# Reading a two-helix binder against a nucleotidyltransferase domain

Target, a nucleotidyltransferase domain-containing protein from Dyadobacter, possibly one domain of it: MSNRKIPESVARLTEDFITHVDKLHGERLDKVILYGSYARGEERIDSDVDYLVILNDDEIRTFKEISNLSPVTFELSIQYSVSVSAIPVSKSKFMQEWSPLYHNVRNEGIVI

Starting binder, a 65-residue minibinder: MEEKERRFRRLEKILERILKRIIRLLAELAKNDDDNSDDDEEVIEVILEFFSMFREKLKELQEEP

The predicted pose of the binder on its target:
């Protein structure tokens, strides 16, 4: 994980995001990680704000959980005029499986 | 009227970016799967939900004074 601070440009958005996700998932929520260009400090005007939502469940239905998150990401995207993306994943899958995505999150991600 | 048109165009651009991002994301997530028929239906449902939220947001803008 990165020791970088959350960019000021998305600090408020990130605070709102974690607040909504915490309400939505409660005890299921392990952590939220900011990744991608904003986590690397390489964002451009058209960059997405990317979050990974780690859930304590043993298994999740990924697309169902994306659907559950979509009202939050949609409204925040409009409010802050930026595309907000959130990928849900179980803790076990994130810790045990390799993918380019999970590799990048582990190297560059900022834990919220 | 010009102000409403600018707000509409800005909203449309944001929604276009959201849809492009979600479609790309869903396609990448679906690729990592041996069994893809159920994923296709769930992906379509996600896309339809975004379209529904888009329609509702445009309706709200039209109803603003």
């Amino acid at each position: 994980m990165s020791n970088r601070k959350i960019p000021e440009s998305v600090a408020r958005l990130t605070e709102d995001f974690i607040t909504h996700v915490d309400k939505l998932h409660g005890e299921r929520l392990d952590k939220v990680i900011l990744y991608g260009s904003y986590a690397r400090g390489e964002e451009r005007i058209d960059s997405d704000v990317d979050y990974l939502v780690i859930l304590n469940d043993d298994e999740i239905r990924t697309f169902k959980e994306i659907s559950n998150l979509s009202p939050v990401t949609f409204e925040l995207s409009i409010q802050y005029s930026v595309s907000v993306s959130a990928i849900p994943v179980s803790k076990s899958k994130f810790m045990q499986e390799w993918s380019p995505l999970y590799h990048n999150v582990r190297n560059e991600g900022i834990v919220i | 009227m010009e102000e409403k048109e600018r707000r509409f165009r800005r909203l449309e651009k944001i929604l276009e970016r959201i849809l492009k991002r979600i479609i790309r994301l869903l396609a990448e997530l679906a690729k990592n799967d041996d069994d893809n028929s159920d994923d296709d239906e769930e992906v379509i449902e996600v896309i339809l939900e975004f379209f529904s939220m888009f329609r509702e947001k445009l309706k709200e803008l039209q109803e603003e004074p």

The site on the target is a mostly greasy patch with charged edges. F63, I66, F74, I78 and I87 supply the greasy surface, S67, S70, S77, S81 and S85 add small polar spots, and D48, D50 and E75 bring negative charge. On the binder, residues up to N32 lie in helix 1, D33 is in the loop, and those from D39 onward lie in helix 2. In the starting model, L25, L26 and L29 cover the target's I87 and F63, R21 pairs with D48 and D50, and F50 and M53 rest on S70 and F74.

Every structure and every verdict here is computed; nothing has been measured. Each design modifies the current lead, and replaces it only if it is predicted to bind better.

## L25A, E42L, V43P

Problem: With L25A, E42L and V43P in place, does binding to the target go down?

Solution: Yes, the model predicts a large drop, and the starting design remains the current lead. L25 had covered the target's I87, E42 had paired with R61, and V43 had touched F63. The new complex has no reliable placement, so its contacts cannot be read. Proline commonly disrupts helices, so V43P may contribute, but the three substitutions are not separated.

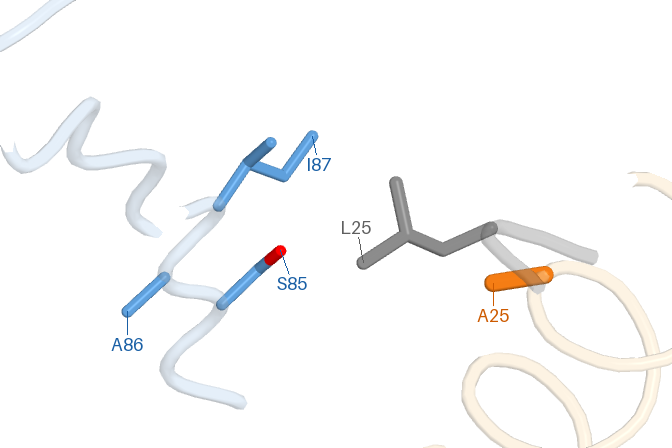
Close-up of L25A near the target's S85, A86 and I87, with the old side chain gray, the new one orange and target residues blue. Dashes in these pictures mark polar contacts in a single prediction; the discussion ignores those that don't recur across predictions.

## R21Q, L25Y, A30Y

Problem: Does binding get better or worse with R21Q, L25Y and A30Y?

Solution: Much worse, most likely, so the lead stays. R21 had formed salt bridges with the target's D48 and D50; L25 had packed against I87, while A30 only grazed F63. The model finds no dependable pose for the variant. Glutamine has no charge to offer two aspartates, which may explain part of the loss, though two bulky tyrosines arrive as well.

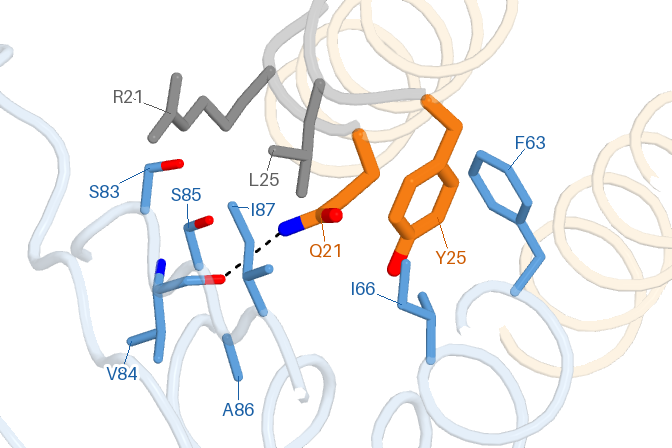
Close-up of R21Q and L25Y, with target residues including F63, S85 and I87.

## F50M

Problem: Characterise the effect of F50M on binding.

Solution: Strongly unfavourable: predicted binding suffers, and the lead is unchanged. F50 had lain against the target's S70 and F74. With methionine, the model loses its grip on where the binder sits. This is a single substitution, so the loss belongs to it; the missing aromatic ring is a likely reason.

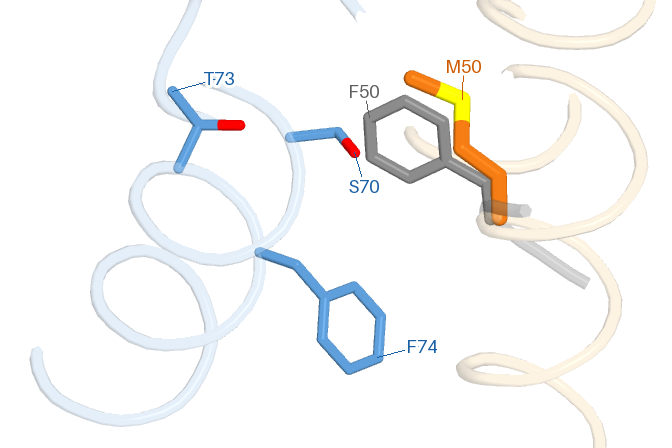
Close-up of F50M beside the target's S70, T73 and F74.

## D39K, E42K, M53R

Problem: Would D39K, E42K and M53R be a design to regret ordering, binding-wise?

Solution: Probably; predicted binding gets far worse, and the lead holds. D39 and E42 had both touched the target's F63, E42 had also paired with R61, and M53 had packed on S70, P71 and F74. No trustworthy pose emerges. E42K puts positive charge where a partner for R61 had been, a plausible but unisolated cause.

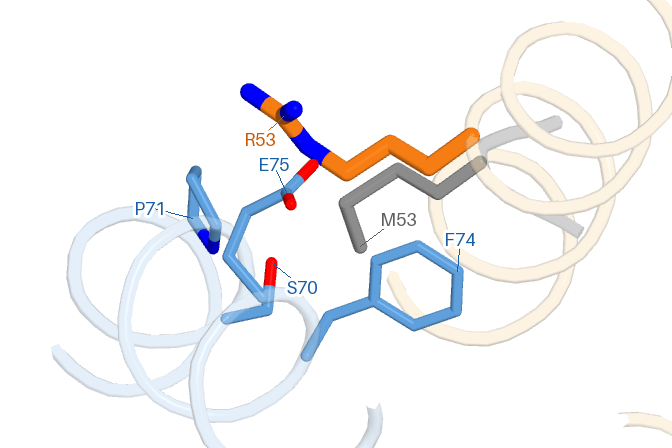
Close-up of M53R with the target's S70, P71, F74 and E75.

## I14L

Problem: Should I14L go into the affinity-maturation round?

Solution: Yes; it is predicted to boost binding by a large margin, and it becomes the current lead. I14 had met the target's S77 and S81, whereas L14 meets I78, S81 and V82. The gain probably reflects greasier neighbours for a greasy side chain. It outweighs two lost contacts, L11 with I78 and F50 with F74.

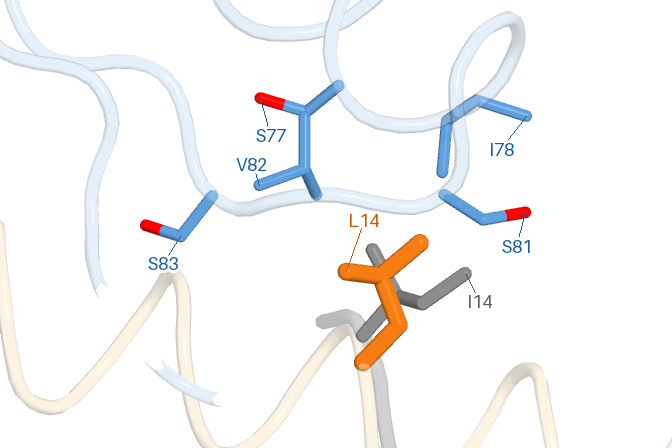
Close-up of I14L among the target's S77, I78, S81, V82 and S83.

## N32L

Problem: True or false: compared with the current lead, N32L changes binding very little.

Solution: True, according to the model, so the lead is kept. N32 had no steady contact with the target, and L32 now touches S99. Meanwhile I18 lets go of F74 and R21 no longer packs on S85. A greasy side chain against a polar serine probably earns little.

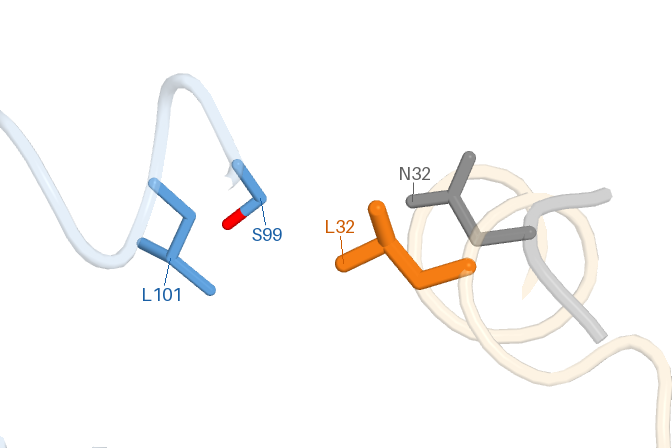
Close-up of N32L near the target's S99 and L101.

## I18L

Problem: After I18L, is binding to the target going down?

Solution: Yes, it is predicted to go down, plainly though not drastically, and the lead stays. I18 had packed on the target's F74, S77 and S83; L18 keeps F74 and S83 but drops S77. Elsewhere contacts are both won and lost, including L14's with I78. The two side chains are equal in size but differently branched, so shape may matter here.

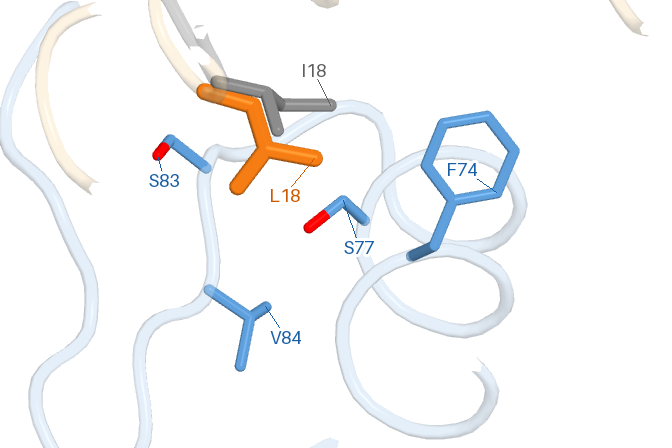
Close-up of I18L with the target's F74, S77, S83 and V84.

## L14Y, L25W, L29Y

Problem: Is binding better or worse with L14Y, L25W and L29Y?

Solution: Far worse, most likely; the lead does not change. The three leucines had covered the target's I78, S81 and V82 (L14), I87 (L25) and F63 (L29). The predicted complex is too uncertain to show what replaces them. Three larger aromatic side chains may simply be too much for this surface, but none can be blamed alone.

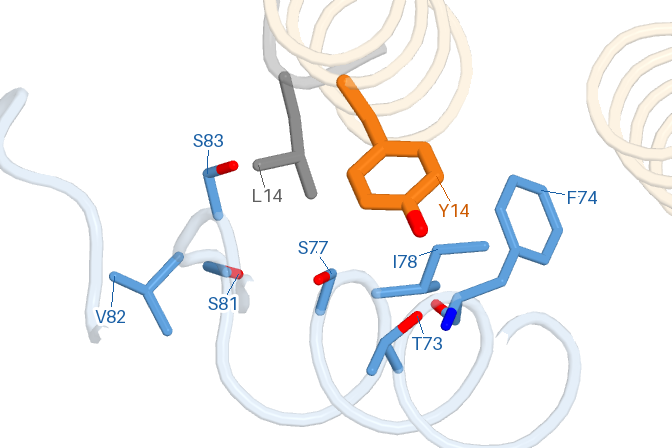
Close-up of L14Y, with target residues including F74, I78, S81 and V82.

## V46L

Problem: Characterise the effect of V46L on binding.

Solution: Strongly unfavourable: predicted binding falls a long way, and the lead is retained. Yet L46 touches the same target residues as V46 did, I66 and S67. The visible losses are elsewhere, I18 from F74 and M53 from S70. These contacts do not fully account for so large a drop.

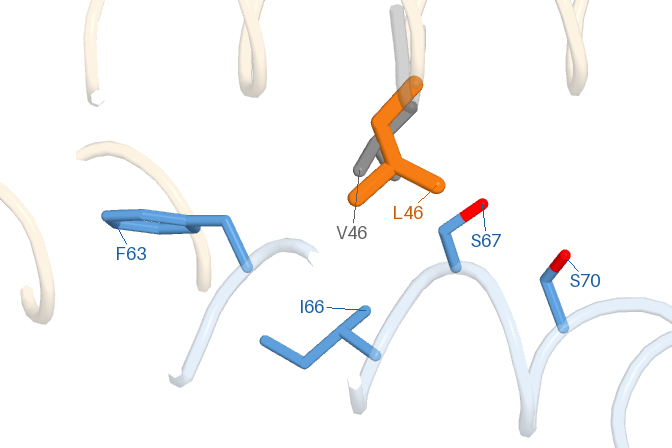
Close-up of V46L with the target's F63, I66, S67 and S70.

## I18V, L26F, L29Y

Problem: Is the combination of I18V, L26F and L29Y one to regret ordering?

Solution: Probably; binding is predicted to become much worse, and the lead survives. I18 had packed on the target's F74, S77 and S83, but V18 merely brushes S83. F26 still covers F63, as L26 did. Y29 leaves F63 for T62 and I87. The smaller valine may reach too little, though the three effects remain tangled.

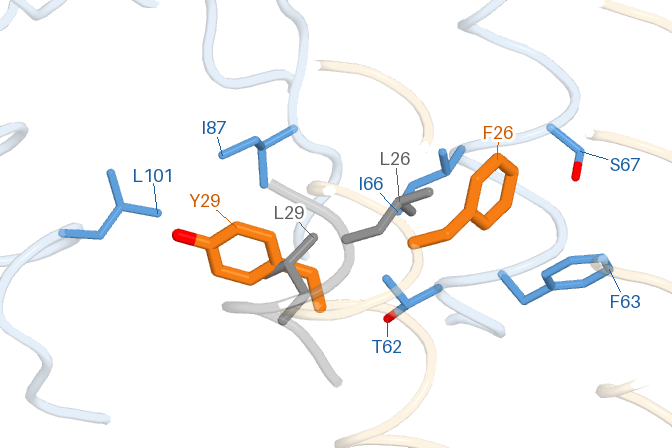
Close-up of L29Y and L26F, with target residues including T62, F63, I66 and I87.

## L29V, D33E, V46I

Problem: Do L29V, D33E and V46I belong in the affinity-maturation round?

Solution: Yes; together they are predicted to improve binding plainly, and this design becomes the current lead. V29 packs on the target's T62, F63, I66 and I87, where L29 had only F63. D33 had no steady contact, while E33 hydrogen-bonds to T62 and pairs with K93. I46 covers F63 and I66 in place of I66 and S67. E42 loses its salt bridge with R61. Glutamate's longer side chain may help it reach K93, but the gain belongs to the set.

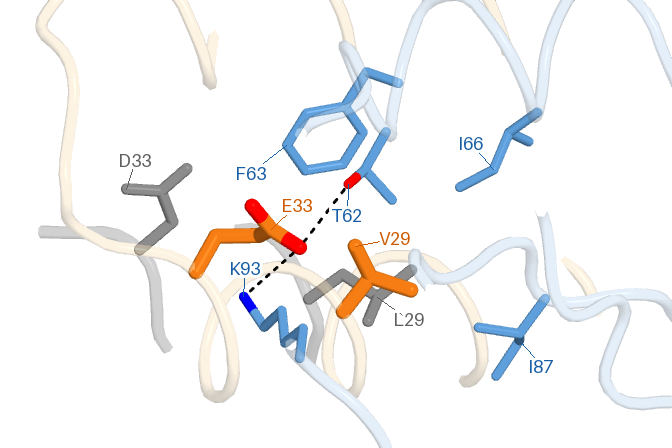
Close-up of L29V and D33E with the target's T62, F63, I66, I87 and K93.

## L14F, R21F, E33D

Problem: True or false: L14F, R21F and E33D together change binding very little.

Solution: False; predicted binding deteriorates badly, and the lead remains. R21 had paired with the target's D48 and D50 and hydrogen-bonded to Y35 and S85. L14 had packed on I78, S81 and V82, and E33 had held T62 and K93. The variant's pose is unreliable. Phenylalanine cannot replace arginine's charge, a probable but unproven part of the loss.

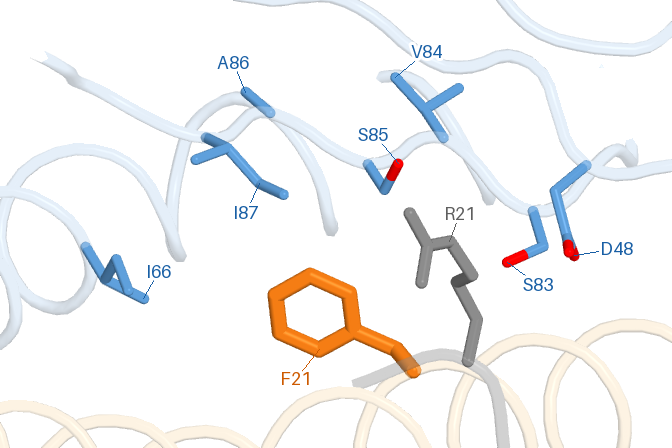
Close-up of R21F, laid onto the earlier design's pose, with target residues including D48, I66, S85 and I87.

## L26F

Problem: With L26F alone, does binding go down?

Solution: Yes, sharply, by the model's reckoning; the lead stands. L26 had packed on the target's F63 and I66, and F26 keeps only F63. V29 also loses I66, and R21 its hydrogen bond to Y35, while E42 regains R61 and E49 regains S70. The bulkier ring probably fits less well beside I66.

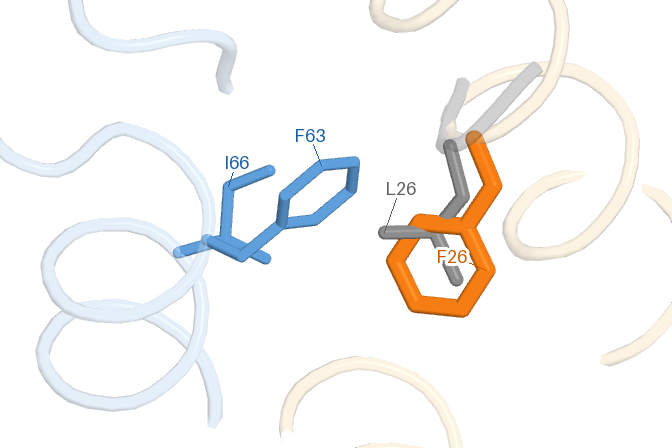
Close-up of L26F against the target's F63 and I66.

## L14E

Problem: Is binding improved or weakened by L14E?

Solution: Weakened, most likely, by a plain margin, so the lead is kept. L14 had packed on the target's I78, S81 and V82; E14 keeps only S81, through a hydrogen bond. R17 gains a hydrogen bond to the backbone of D46, but N32's backbone loses its bond to K93. A charged side chain is probably a poor substitute beside I78 and V82.

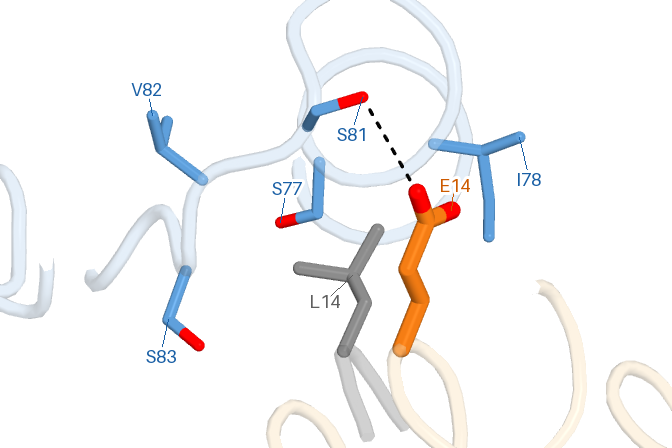
Close-up of L14E with the target's S77, I78, S81, V82 and S83.

## E42D

Problem: Characterise the effect of E42D on binding.

Solution: Neutral: predicted binding is about the same, and the lead is not replaced. E42 had packed on the target's F63. D42 still does, and adds contact and a salt bridge with K64. The negative charge is preserved, which may be why little changes.

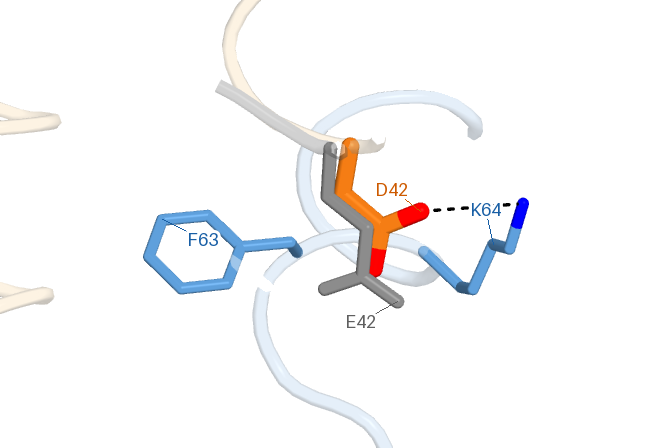
Close-up of E42D beside the target's F63 and K64.

## L14F, F50M, K57R

Problem: Would L14F, F50M and K57R be regrettable to order?

Solution: Probably; the model expects much worse binding, and the lead stays put. F14 actually touches more of the target, adding S77 to I78, S81 and V82. M50, however, only skims S70 and F74, and R57 loses K57's salt bridge with E75 and most of its packing on F74 and I78. Weakened contacts in helix 2 are the likelier reason, though the substitutions came together.

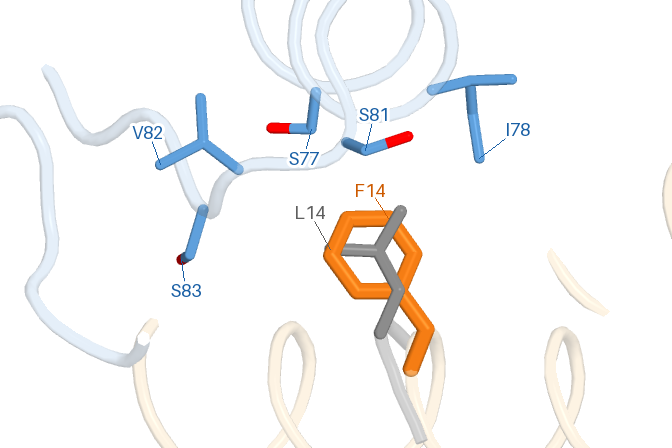
Close-up of L14F with the target's S77, I78, S81, V82 and S83.

## L14Y, E49Q, M53W

Problem: Should L14Y, E49Q and M53W enter the affinity-maturation round?

Solution: No; they are predicted to undermine binding severely, and the lead is unchanged. Y14 keeps the target's I78 and S81 but loses V82. Q49 still hydrogen-bonds to S67, and W53 swaps S70 for I78 and E75 while holding F74. L15 loses F74, and R21 loses Y35. With so many contacts kept or gained, the contacts do not explain the size of the fall.

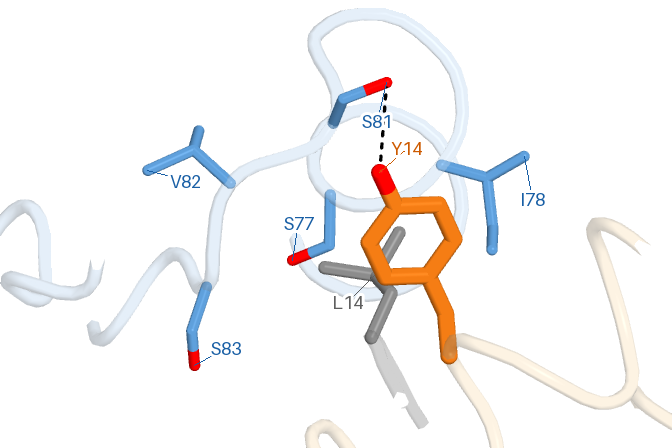
Close-up of L14Y with the target's S77, I78, S81, V82 and S83.

## L14I, E33R, F54H

Problem: True or false: L14I, E33R and F54H leave binding nearly unchanged.

Solution: False; predicted binding deteriorates greatly, and the lead holds. L14 had packed on the target's I78, S81 and V82, E33 had paired with K93, and F54 had covered F74. No firm pose remains. E33R would bring positive charge towards a lysine, a likely handicap, but its share is unknown.

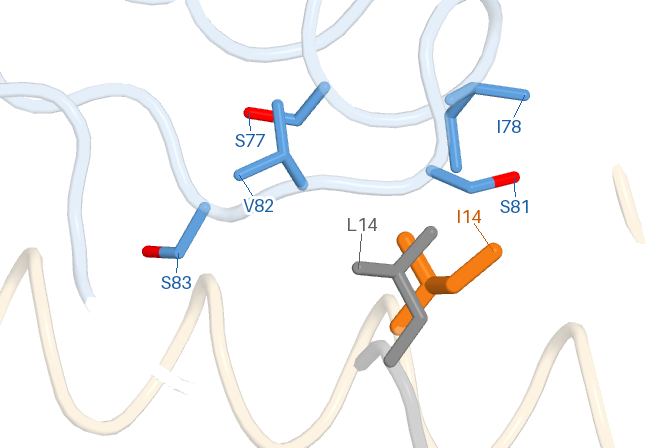
Close-up of L14I with the target's S77, I78, S81, V82 and S83.

## L25R, E28L, K57I

Problem: After L25R, E28L and K57I, is binding going down?

Solution: Yes, a steep fall is predicted, and the lead is not displaced. L25 had packed on the target's I66 and I87, E28 had barely met I87, and K57 had paired with E75 while packing on F74 and I78. The new placement is unresolved. A charged arginine in a greasy spot and a lost partner for E75 both plausibly hurt.

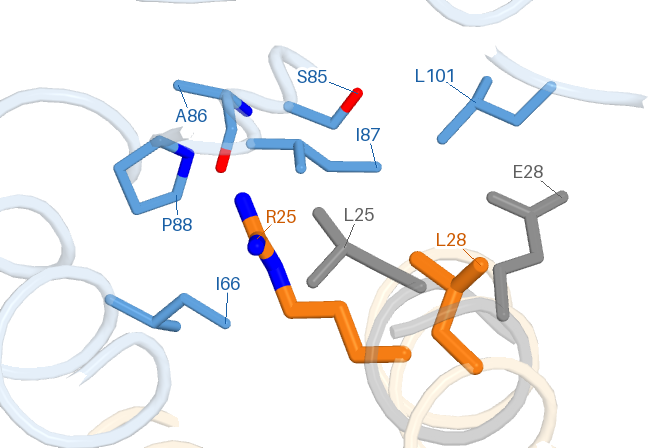
Close-up of L25R and E28L, laid onto the earlier design's pose, with target residues including I66, A86 and I87.

## The final design

The last current lead is the best design overall. It carries I14L, L29V, D33E and V46I, and is predicted to bind far better than the start: MEEKERRFRRLEKLLERILKRIIRLLAEVAKNEDDNSDDDEEVIEIILEFFSMFREKLKELQEEP

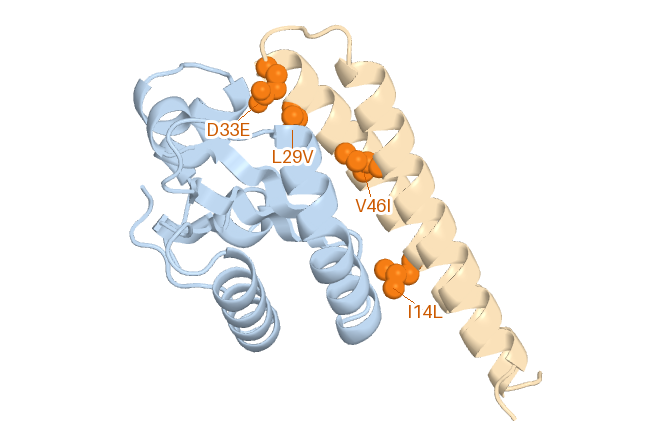
The whole final complex, target pale blue and binder pale orange, with the side chains that differ from the start as orange spheres.

## What this target wants from a binder

The predictions favor a greasy core with charges at its edges. At position 14, leucine beats isoleucine and glutamate in single substitutions; phenylalanine and tyrosine appear only in losing combinations. Position 18 favors isoleucine over leucine, and position 26 favors leucine over phenylalanine. Position 50 favors phenylalanine over methionine, to meet S70 and F74.

Small changes of shape count. At 46, leucine alone is much worse than valine, while isoleucine belongs to a winning set. Valine at 29 and glutamate at 33 share that win, so their separate merits stay open. At 25, every replacement for leucine sits in a losing combination, which hints at a greasy side chain of moderate size.

For charge, the models favor keeping arginine at 21 for D48 and D50, and lysine at 57 for E75, although their replacements were never tested alone. Position 42 tolerates either acid. Avoid extra bulk at 26, and be wary of charge in the greasy core or of positive charge near K93. A new contact is no guarantee: L32 gains one without any predicted benefit.